The target is an anti-sigma factor antagonist.

Target sequence: MISHLTQGSLCAHYKGRKMLAEIRQREGIIVIRPTGRMIGAANAELRQQITEELEEHFEAPKVLFNLEAVTRMDSSGLGTLVSAHVTTSRKGGRTALVNAGAHIRNLLVLGRLMTVFETYETEDEAVLAMTAE

Starting nanobody binder, numbered sequentially along the chain: QVQLQESGGGLVQAGGSLRLSCAASGSISGALRLGWYRQAPGKLRELVAAIFGGDVTLYADSVKGRFTISRDNAKNTVYLQMNSLKAEDTAVYYCNALMDEDDTPYNYWGQGTQVTVSS

This is the structural model for those sequences.
């Protein structure tokens, strides 16, 4: 298994920032696992890199955000999730979320975004659902 | 505390246009999300359009290409430009702001403005 290709390439080590995002593939699904606070300027770079990853795919992409390590989001963080959804949907693909903590789930409910995204309890459940016919 | 006041609704013929405005009583520059929802008789309230940080927008499929959400932070105002209106766009339109106050998010809603599209 080639584990170092594009892995951690979205790690926000810029000048000691704590914004880390692991991007990996699992059974044809692009799994994005941000860590920490999805706030401010780090989101712009993350959005750009996600967009570039999706633009290089010509087939219906499958994107999964694993939010287990996300503690806070601002408007830019919510915009990151929405931007990925818009891009993915335009290409006929799917976007799902798993493992949102209580605070993030509350933001998604209050933001009325629970109907925009497919949501699952675990990454395994999401992968099974997204790889089924 | 933010109060939202919609205006610009009314009666319009199919194919016509309306521009809705939503004036906020305070700053909206820090909003987590600004949006427009609508509710037709006998139906649930549904998203029409939303705007997030980075000027990321989201539209319901039924209005894509016809409606445009925008904001003017200096005027604390959110807009919805509605073009090529159809009878099925008839609804009460609500302005919404999701605000973040000390890590405690709150949804604020206007009282709504009626849009009626005659065939």
């Amino acid at each position: 298994m080639i584990s170092h290709l594009t892995q951690g390439s979205l790690c926000a080590h810029y000048k000691g920032r704590k914004m880390l995002a692991e991007i990996r593939q699992r059974e044809g699904i692009i799994v994005i696992r941000p860590t920490g606070r999805m706030i401010g300027a780090a989101n712009a770079e993350l959005r750009q890199q996600i967009t570039e990853e999706l633009e290089e795919h010509f087939e219906a992409p499958k994107v999964l955000f694993n939010l287990e390590a996300v503690t806070r989001m601002d408007s830019s963080g919510l915009g990151t999730l929405v931007s990925a959804h818009v891009t993915t949907s335009r290409k006929g693909g799917r976007t799902a979320l798993v493992n949102a903590g209580a605070h993030i789930r509350n933001l998604l409910v209050l933001g009325r975004l629970m109907t925009v995204f497919e949501t699952y309890e675990t990454e395994d459940e999401a992968v099974l659902a997204m790889t089924a016919e | 505390q933010v109060q939202l006041q919609e205006s610009g609704g009314g009666l319009v013929q199919a194919g016509g246009s309306l521009r809705l405005s939503c004036a906020a009583s305070g700053s909206i520059s820090g909003a987590l999300r600004l949006g427009w929802y609508r509710q037709a008789p006998g139906k649930l309230r549904e998203l029409v359009a939303a705007i997030f940080g980075g000027d990321v927008t989201l539209y319901a499929d039924s209005v894509k290409g016809r409606f445009t959400i925008s904001r003017d932070n200096a005027k604390n105002t959110v807009y919805l430009q509605m073009n090529s209106l159809k009878a099925e766009d008839t609804a009460v339109y609500y302005c919404n702001a999701l605000m973040d106050e000390d890590d405690t998010p709150y949804n604020y809603w206007g009282q709504g403005t009626q849009v009626t599209v005659s065939s």

All structures and binding outcomes here are computed predictions, not measurements.

## Design 1

Problem: Binder Gly53, in CDR2, hydrogen-bonds through its backbone to target Ser75. What is the predicted effect of G53P on binding?

Solution: Strongly negative. No reliable pose emerges. Proline lacks a backbone NH and restricts the loop, probably disrupting the fit against Ser75.

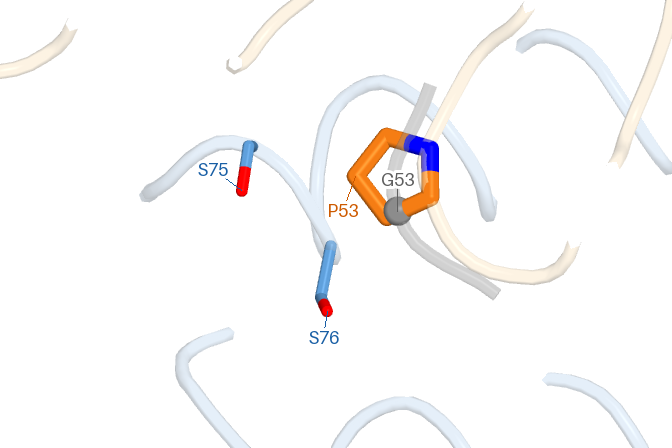
G53P near target Ser75 and Ser76, with the old residue gray, the new one orange and target residues blue. In every panel, a dashed line is a polar contact in that particular model; the text follows the consensus of the predictions, so the two can differ.

## Design 2

Problem: Binder Leu58, in CDR2, rests against target Val82 and Val116. What happens to predicted affinity with L58P?

Solution: It falls sharply, and the binder's placement becomes uncertain. Proline may distort the backbone while removing hydrophobic contact.

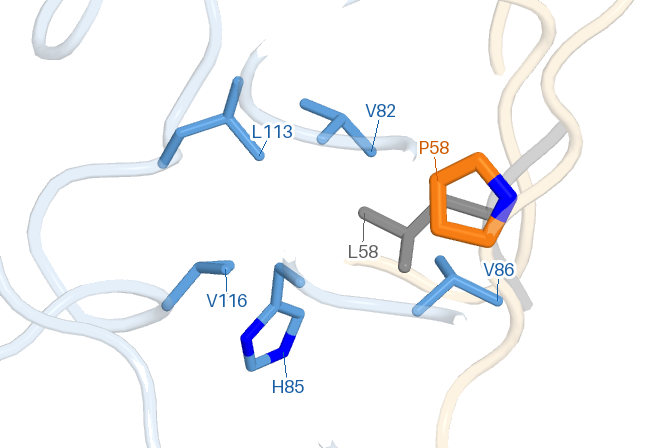
L58P near target Val82 and Val116.

## Design 3

Problem: Binder Gly54, in CDR2, grazes target Arg47. Would G54N be a predicted gain or loss for binding?

Solution: Neither. Asn54 hydrogen-bonds to target Ser76, perhaps merely replacing a bond to water. The starting design remains the running best.

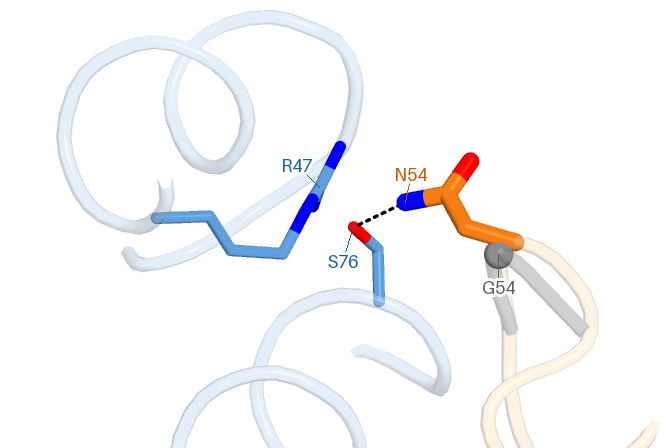
G54N near target Arg47 and Ser76.

## Design 4

Problem: Binder Asp55 (CDR2) and Asp100 (CDR3) make no lasting target contact. Is D55G+D100E a predicted improvement over the running best?

Solution: Yes, and both replacements carry forward. Gly55 stays unengaged, while Glu100 forms a salt bridge with target Arg72. Glutamate's longer reach may help, though neither replacement is tested alone.

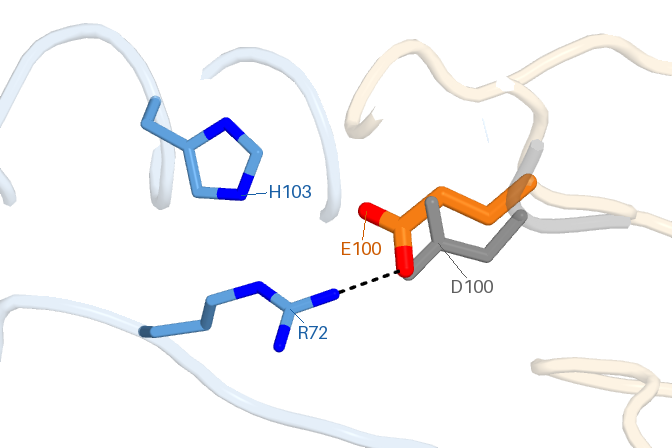
D100E near target Arg72 and His103.

## Design 5

Problem: Binder Gly53 bonds to the backbone of target Ser75, in a helix. Which is predicted to bind more strongly, G53L or the running best?

Solution: The running best, by far. The variant finds no convincing pose, suggesting that leucine crowds this close approach.

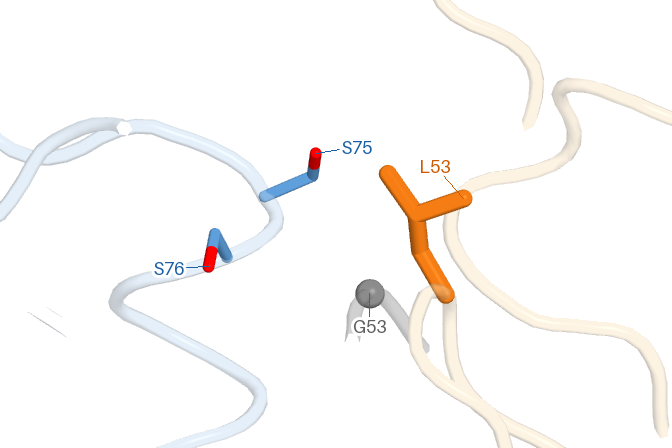
G53L near target Ser75 and Ser76.

## Design 6

Problem: Binder Phe52, in CDR2, nestles among target Leu78, Gly79, Val82 and Leu113. Is the F52L version expected to be a better binder?

Solution: No, a far poorer one, with no dependable pose. Leucine is hydrophobic too, but probably cannot cover this patch as the aromatic ring does.

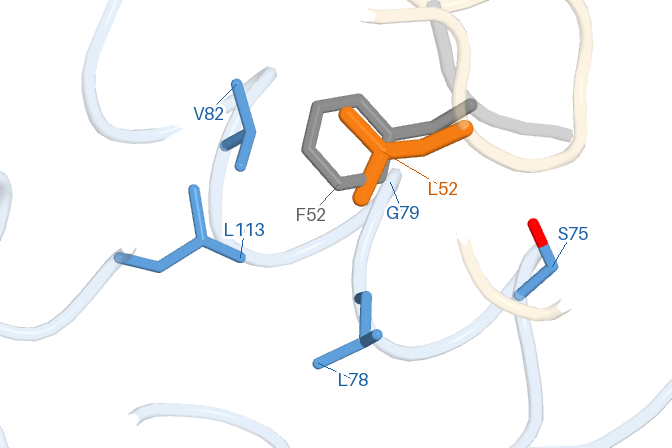
F52L near target Leu78, Gly79, Val82 and Leu113.

## Design 7

Problem: Binder Leu32 (CDR1) touches target Asp74 and bonds through its backbone to Ser75. Binder Pro105 (CDR3) lies against target Leu107 and Leu110. What is the predicted effect of L32I+P105A?

Solution: Strongly negative. Ile32 keeps the bond but trades Asp74 for Leu107, Ala105 retains only Leu110, and binder Val56 gains target Arg47. Losing proline's rigidity may matter, but either replacement could be responsible.

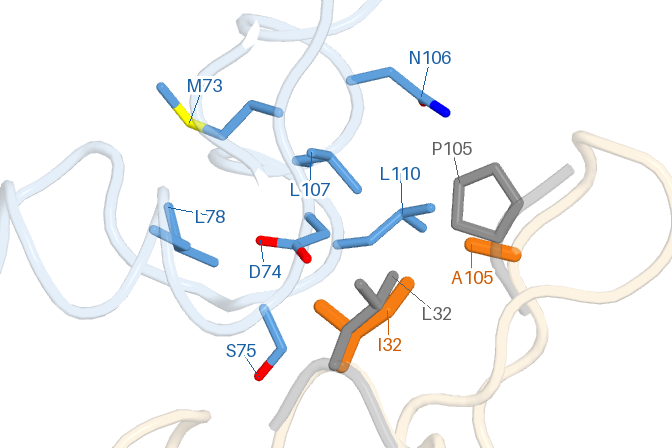
L32I+P105A near target Asp74, Ser75, Leu107 and Leu110.

## Design 8

Problem: Binder Gly54 brushes target Arg47, and binder Pro105 meets target Leu107 and Leu110. What happens to predicted affinity with G54Q+P105L?

Solution: It falls steeply. Gln54 hydrogen-bonds to Arg47 and touches target Ser76, while Leu105 adds target Asn106. These extra contacts do not explain the loss. Proline may help shape CDR3, though its role is not isolated.

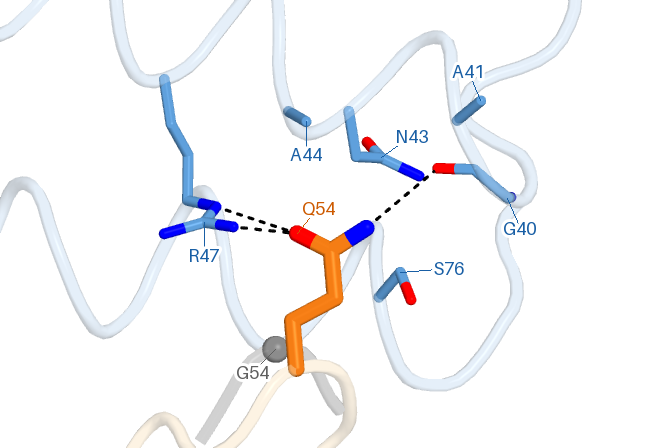
G54Q near target Arg47 and Ser76.

## Design 9

Problem: In CDR2, binder Phe52 covers target Leu78, Gly79, Val82 and Leu113, and binder Val56 meets target Gly79, Val82 and Ser83. Would F52Q+V56T be a predicted gain or loss?

Solution: A large loss, leaving no trustworthy pose. Together, these polar replacements probably suit the largely nonpolar surface poorly.

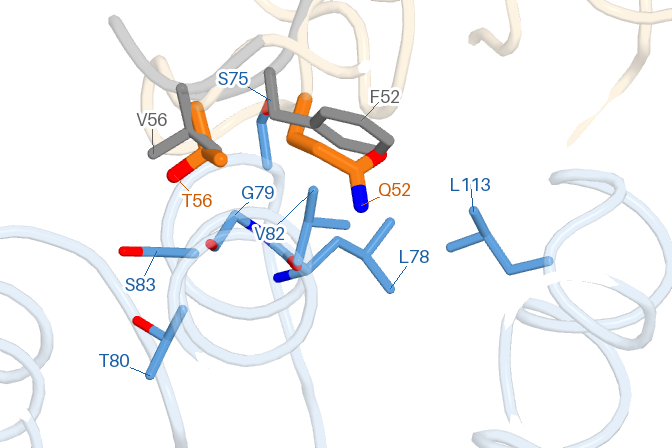
F52Q+V56T, laid onto the earlier design's pose, near target Leu78, Gly79, Val82 and Ser83.

## Design 10

Problem: Binder Arg33, in CDR1, leans on target Gly111 and hydrogen-bonds to its backbone. Is R33M a predicted improvement over the running best?

Solution: Yes, and it carries forward. Met33 still touches Gly111, whose backbone now bonds to binder framework residue Tyr37. An uncharged side chain may better suit this leucine-rich neighborhood.

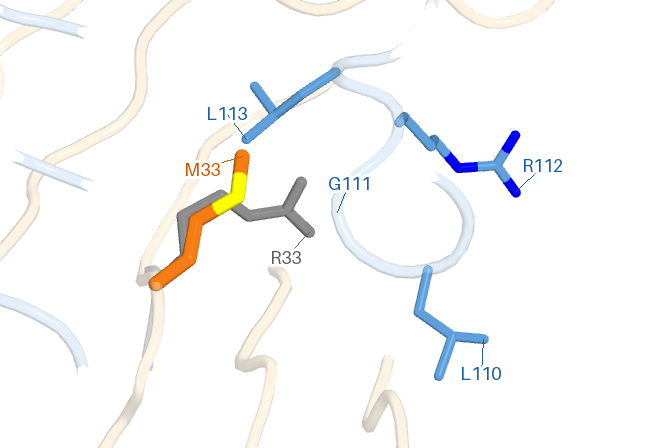
R33M near target Leu110, Gly111 and Leu113.

## Design 11

Problem: Binder Asn107, in CDR3, hydrogen-bonds to the backbone of target Leu110. Which is predicted to bind more strongly, N107E or the running best?

Solution: They look equivalent, so Asn107 stays. Glu107 forms a salt bridge with target Arg112, but the bonds to target Leu110 and Gly111 disappear, plausibly cancelling the benefit.

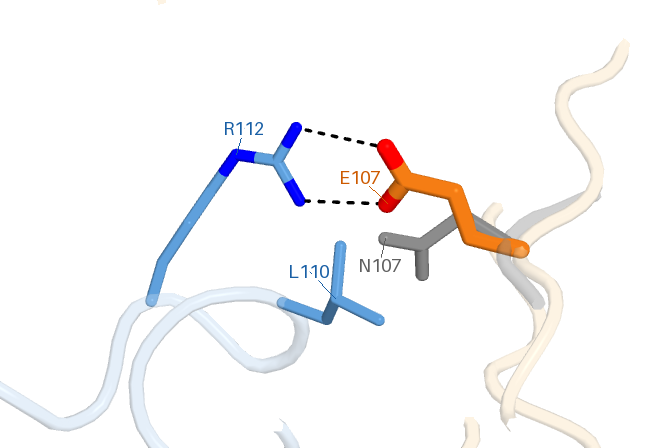
N107E near target Leu110 and Arg112.

## Design 12

Problem: Binder Phe52 spans target helix residues Leu78, Gly79 and Val82 and loop residue Leu113. Is the F52I version expected to be a better binder?

Solution: No, a poorer one. Ile52 keeps the helix contacts but misses Leu113, and binder Ala31 loses its bond to target Ser75. Binder Leu32 and Met33 now touch Ser75 and Leu113 respectively, apparently without making up for the ring.

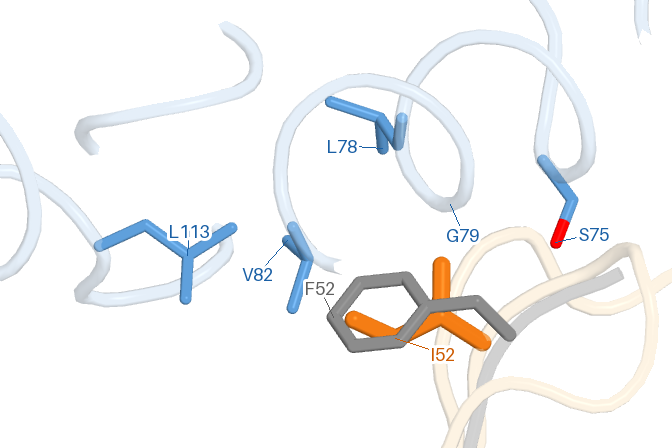
F52I near target Leu78, Gly79, Val82 and Leu113.

## Design 13

Problem: Binder Thr57, in CDR2, only skims target Val82 and Val86. What is the predicted effect of T57W on binding?

Solution: Negative. Trp57 makes the same marginal contacts, which leaves the decline unexplained.

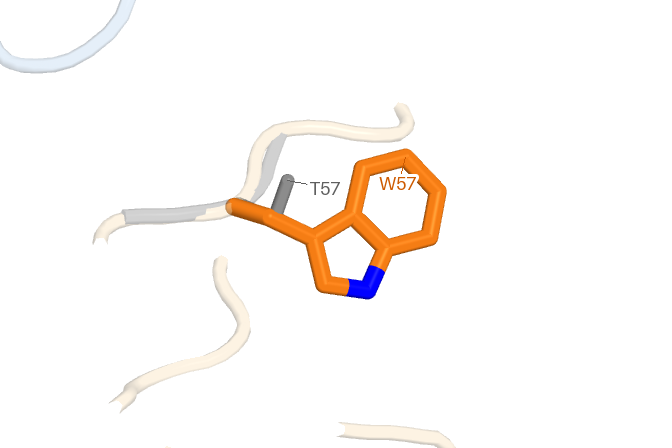
T57W, with no target residue close enough to be drawn.

## Design 14

Problem: Binder Gly53 still bonds backbone to backbone with target Ser75. What happens to predicted affinity when G53L is introduced with binder Met33 now present?

Solution: It falls. Leu53 presses against Ser75 and keeps a hydrogen bond, but not the one between backbones. Binder Ala31 loses its bond to Ser75, and binder Phe52 loses target Leu113, suggesting that the bulk displaces neighbors.

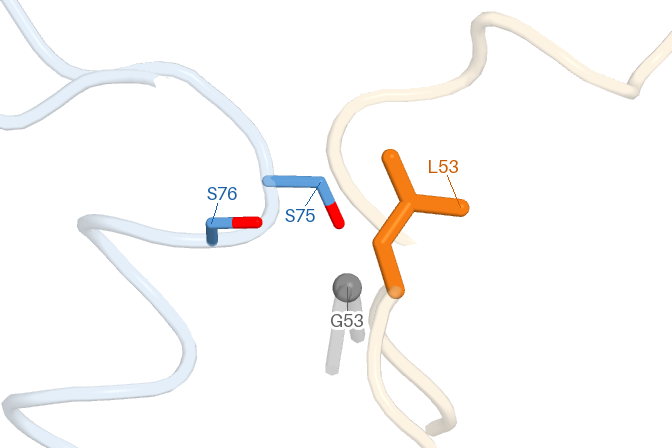
G53L near target Ser75 and Ser76.

## Design 15

Problem: Binder Gly53 holds its backbone against target Ser75. Would G53K be a predicted gain or loss for binding?

Solution: A large loss. The complex cannot be modelled reliably, possibly because the long, charged side chain has too little room.

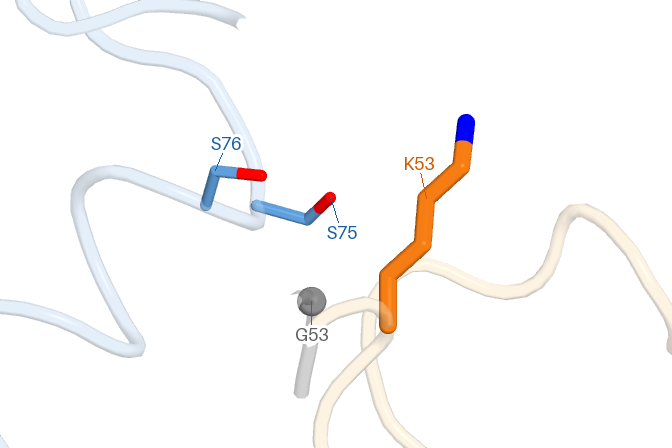
G53K near target Ser75 and Ser76.

## Design 16

Problem: Binder Gly53 bonds to target Ser75, and binder Asp103 (CDR3) forms a salt bridge with target Arg72. Is G53S+D103E a predicted improvement over the running best?

Solution: No, it is on par and is not kept. Ser53 loses the bond between backbones but still bonds to Ser75, and now to the backbone of target Ser76. Glu103 touches Arg72 without the bridge. Serine may be small enough to fit, though the replacements could offset each other.

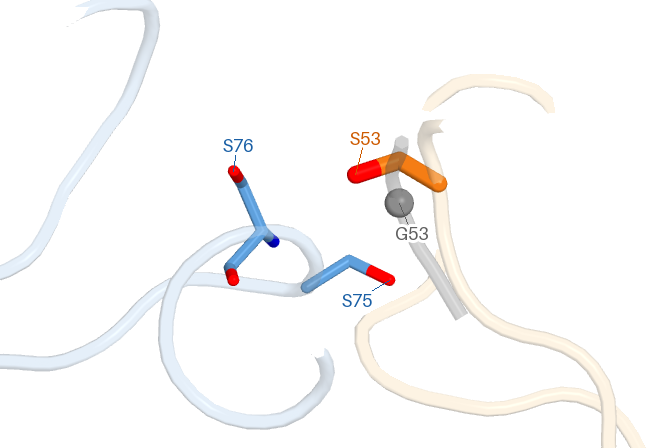
G53S near target Ser75 and Ser76.

## Design 17

Problem: Binder Leu58 sits against target Val82 and Val116. Which is predicted to bind more strongly, L58W or the running best?

Solution: Neither, so Leu58 stays. Trp58 meets the same valines, and the backbone of binder Arg45 gains a hydrogen bond to target Arg112. The site seems to accept extra hydrophobic bulk without rewarding it.

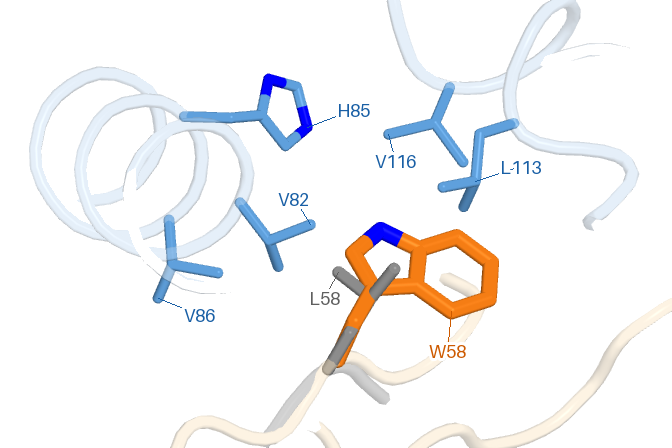
L58W near target Val82 and Val116.

## Design 18

Problem: Binder Gly53 links CDR2 to the backbone of target Ser75. Is the G53R version expected to be a better binder?

Solution: No, a far poorer one. Arg53 hydrogen-bonds to Ser75, but the backbone bonds from binder positions 53 and 31 vanish. Its bulk probably holds the loops away from the helix.

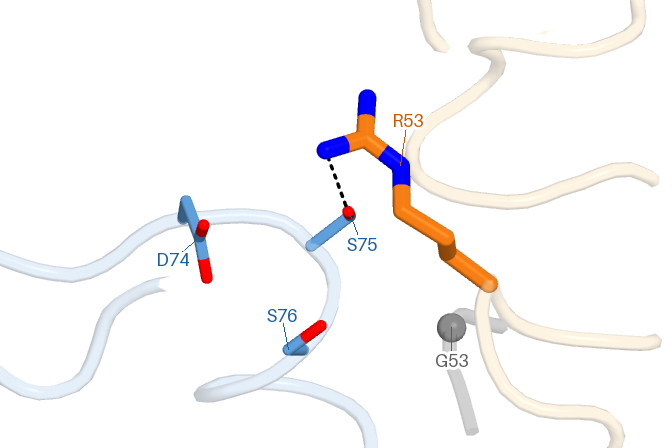
G53R near target Asp74, Ser75 and Ser76.

## What this target wants

The overall best is design 10, carrying R33M+D55G+D100E. It has a confidently modelled interface and is predicted to bind far better than the start.

Final sequence: QVQLQESGGGLVQAGGSLRLSCAASGSISGALMLGWYRQAPGKLRELVAAIFGGGVTLYADSVKGRFTISRDNAKNTVYLQMNSLKAEDTAVYYCNALMEEDDTPYNYWGQGTQVTVSS

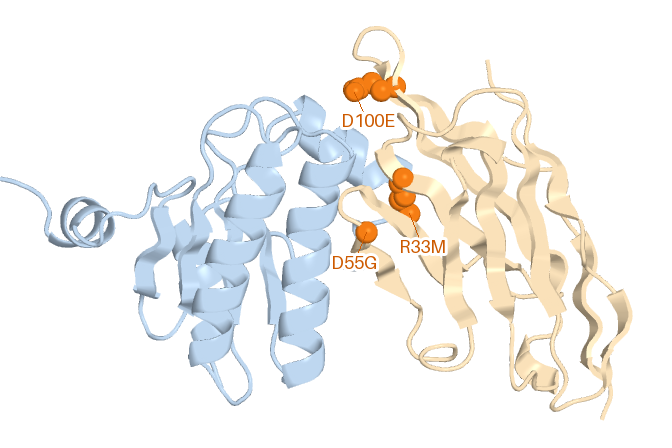
The final complex, with the target pale blue, the binder pale orange and side chains that differ from the start as orange spheres.

The predictions favor a close backbone fit to target Ser75 through binder Ala31, Leu32 and Gly53. Beside it, they favor hydrophobic cover around target Val82: aromatic Phe52, which also reaches target Leu113, together with Val56 and leucine or tryptophan at binder position 58. Near target Gly111, they prefer methionine to arginine at binder position 33, with binder Tyr37 supplying the hydrogen bond.

In CDR3, binder Leu98, Pro105 and Asn107 engage target Leu110, and acidic binder Asp103 pairs with target Arg72. Binder Glu100, favored jointly with Gly55, hydrogen-bonds to target His103 in the final model, so its earlier salt bridge is uncertain.

On the binder, the predictions argue against proline at 53 or 58, bulky residues at 53, giving up the ring at 52, and tryptophan at 57. Replacing Pro105 also looks risky, although it is only changed alongside other positions. An added hydrogen bond or salt bridge does not by itself ensure better predicted binding.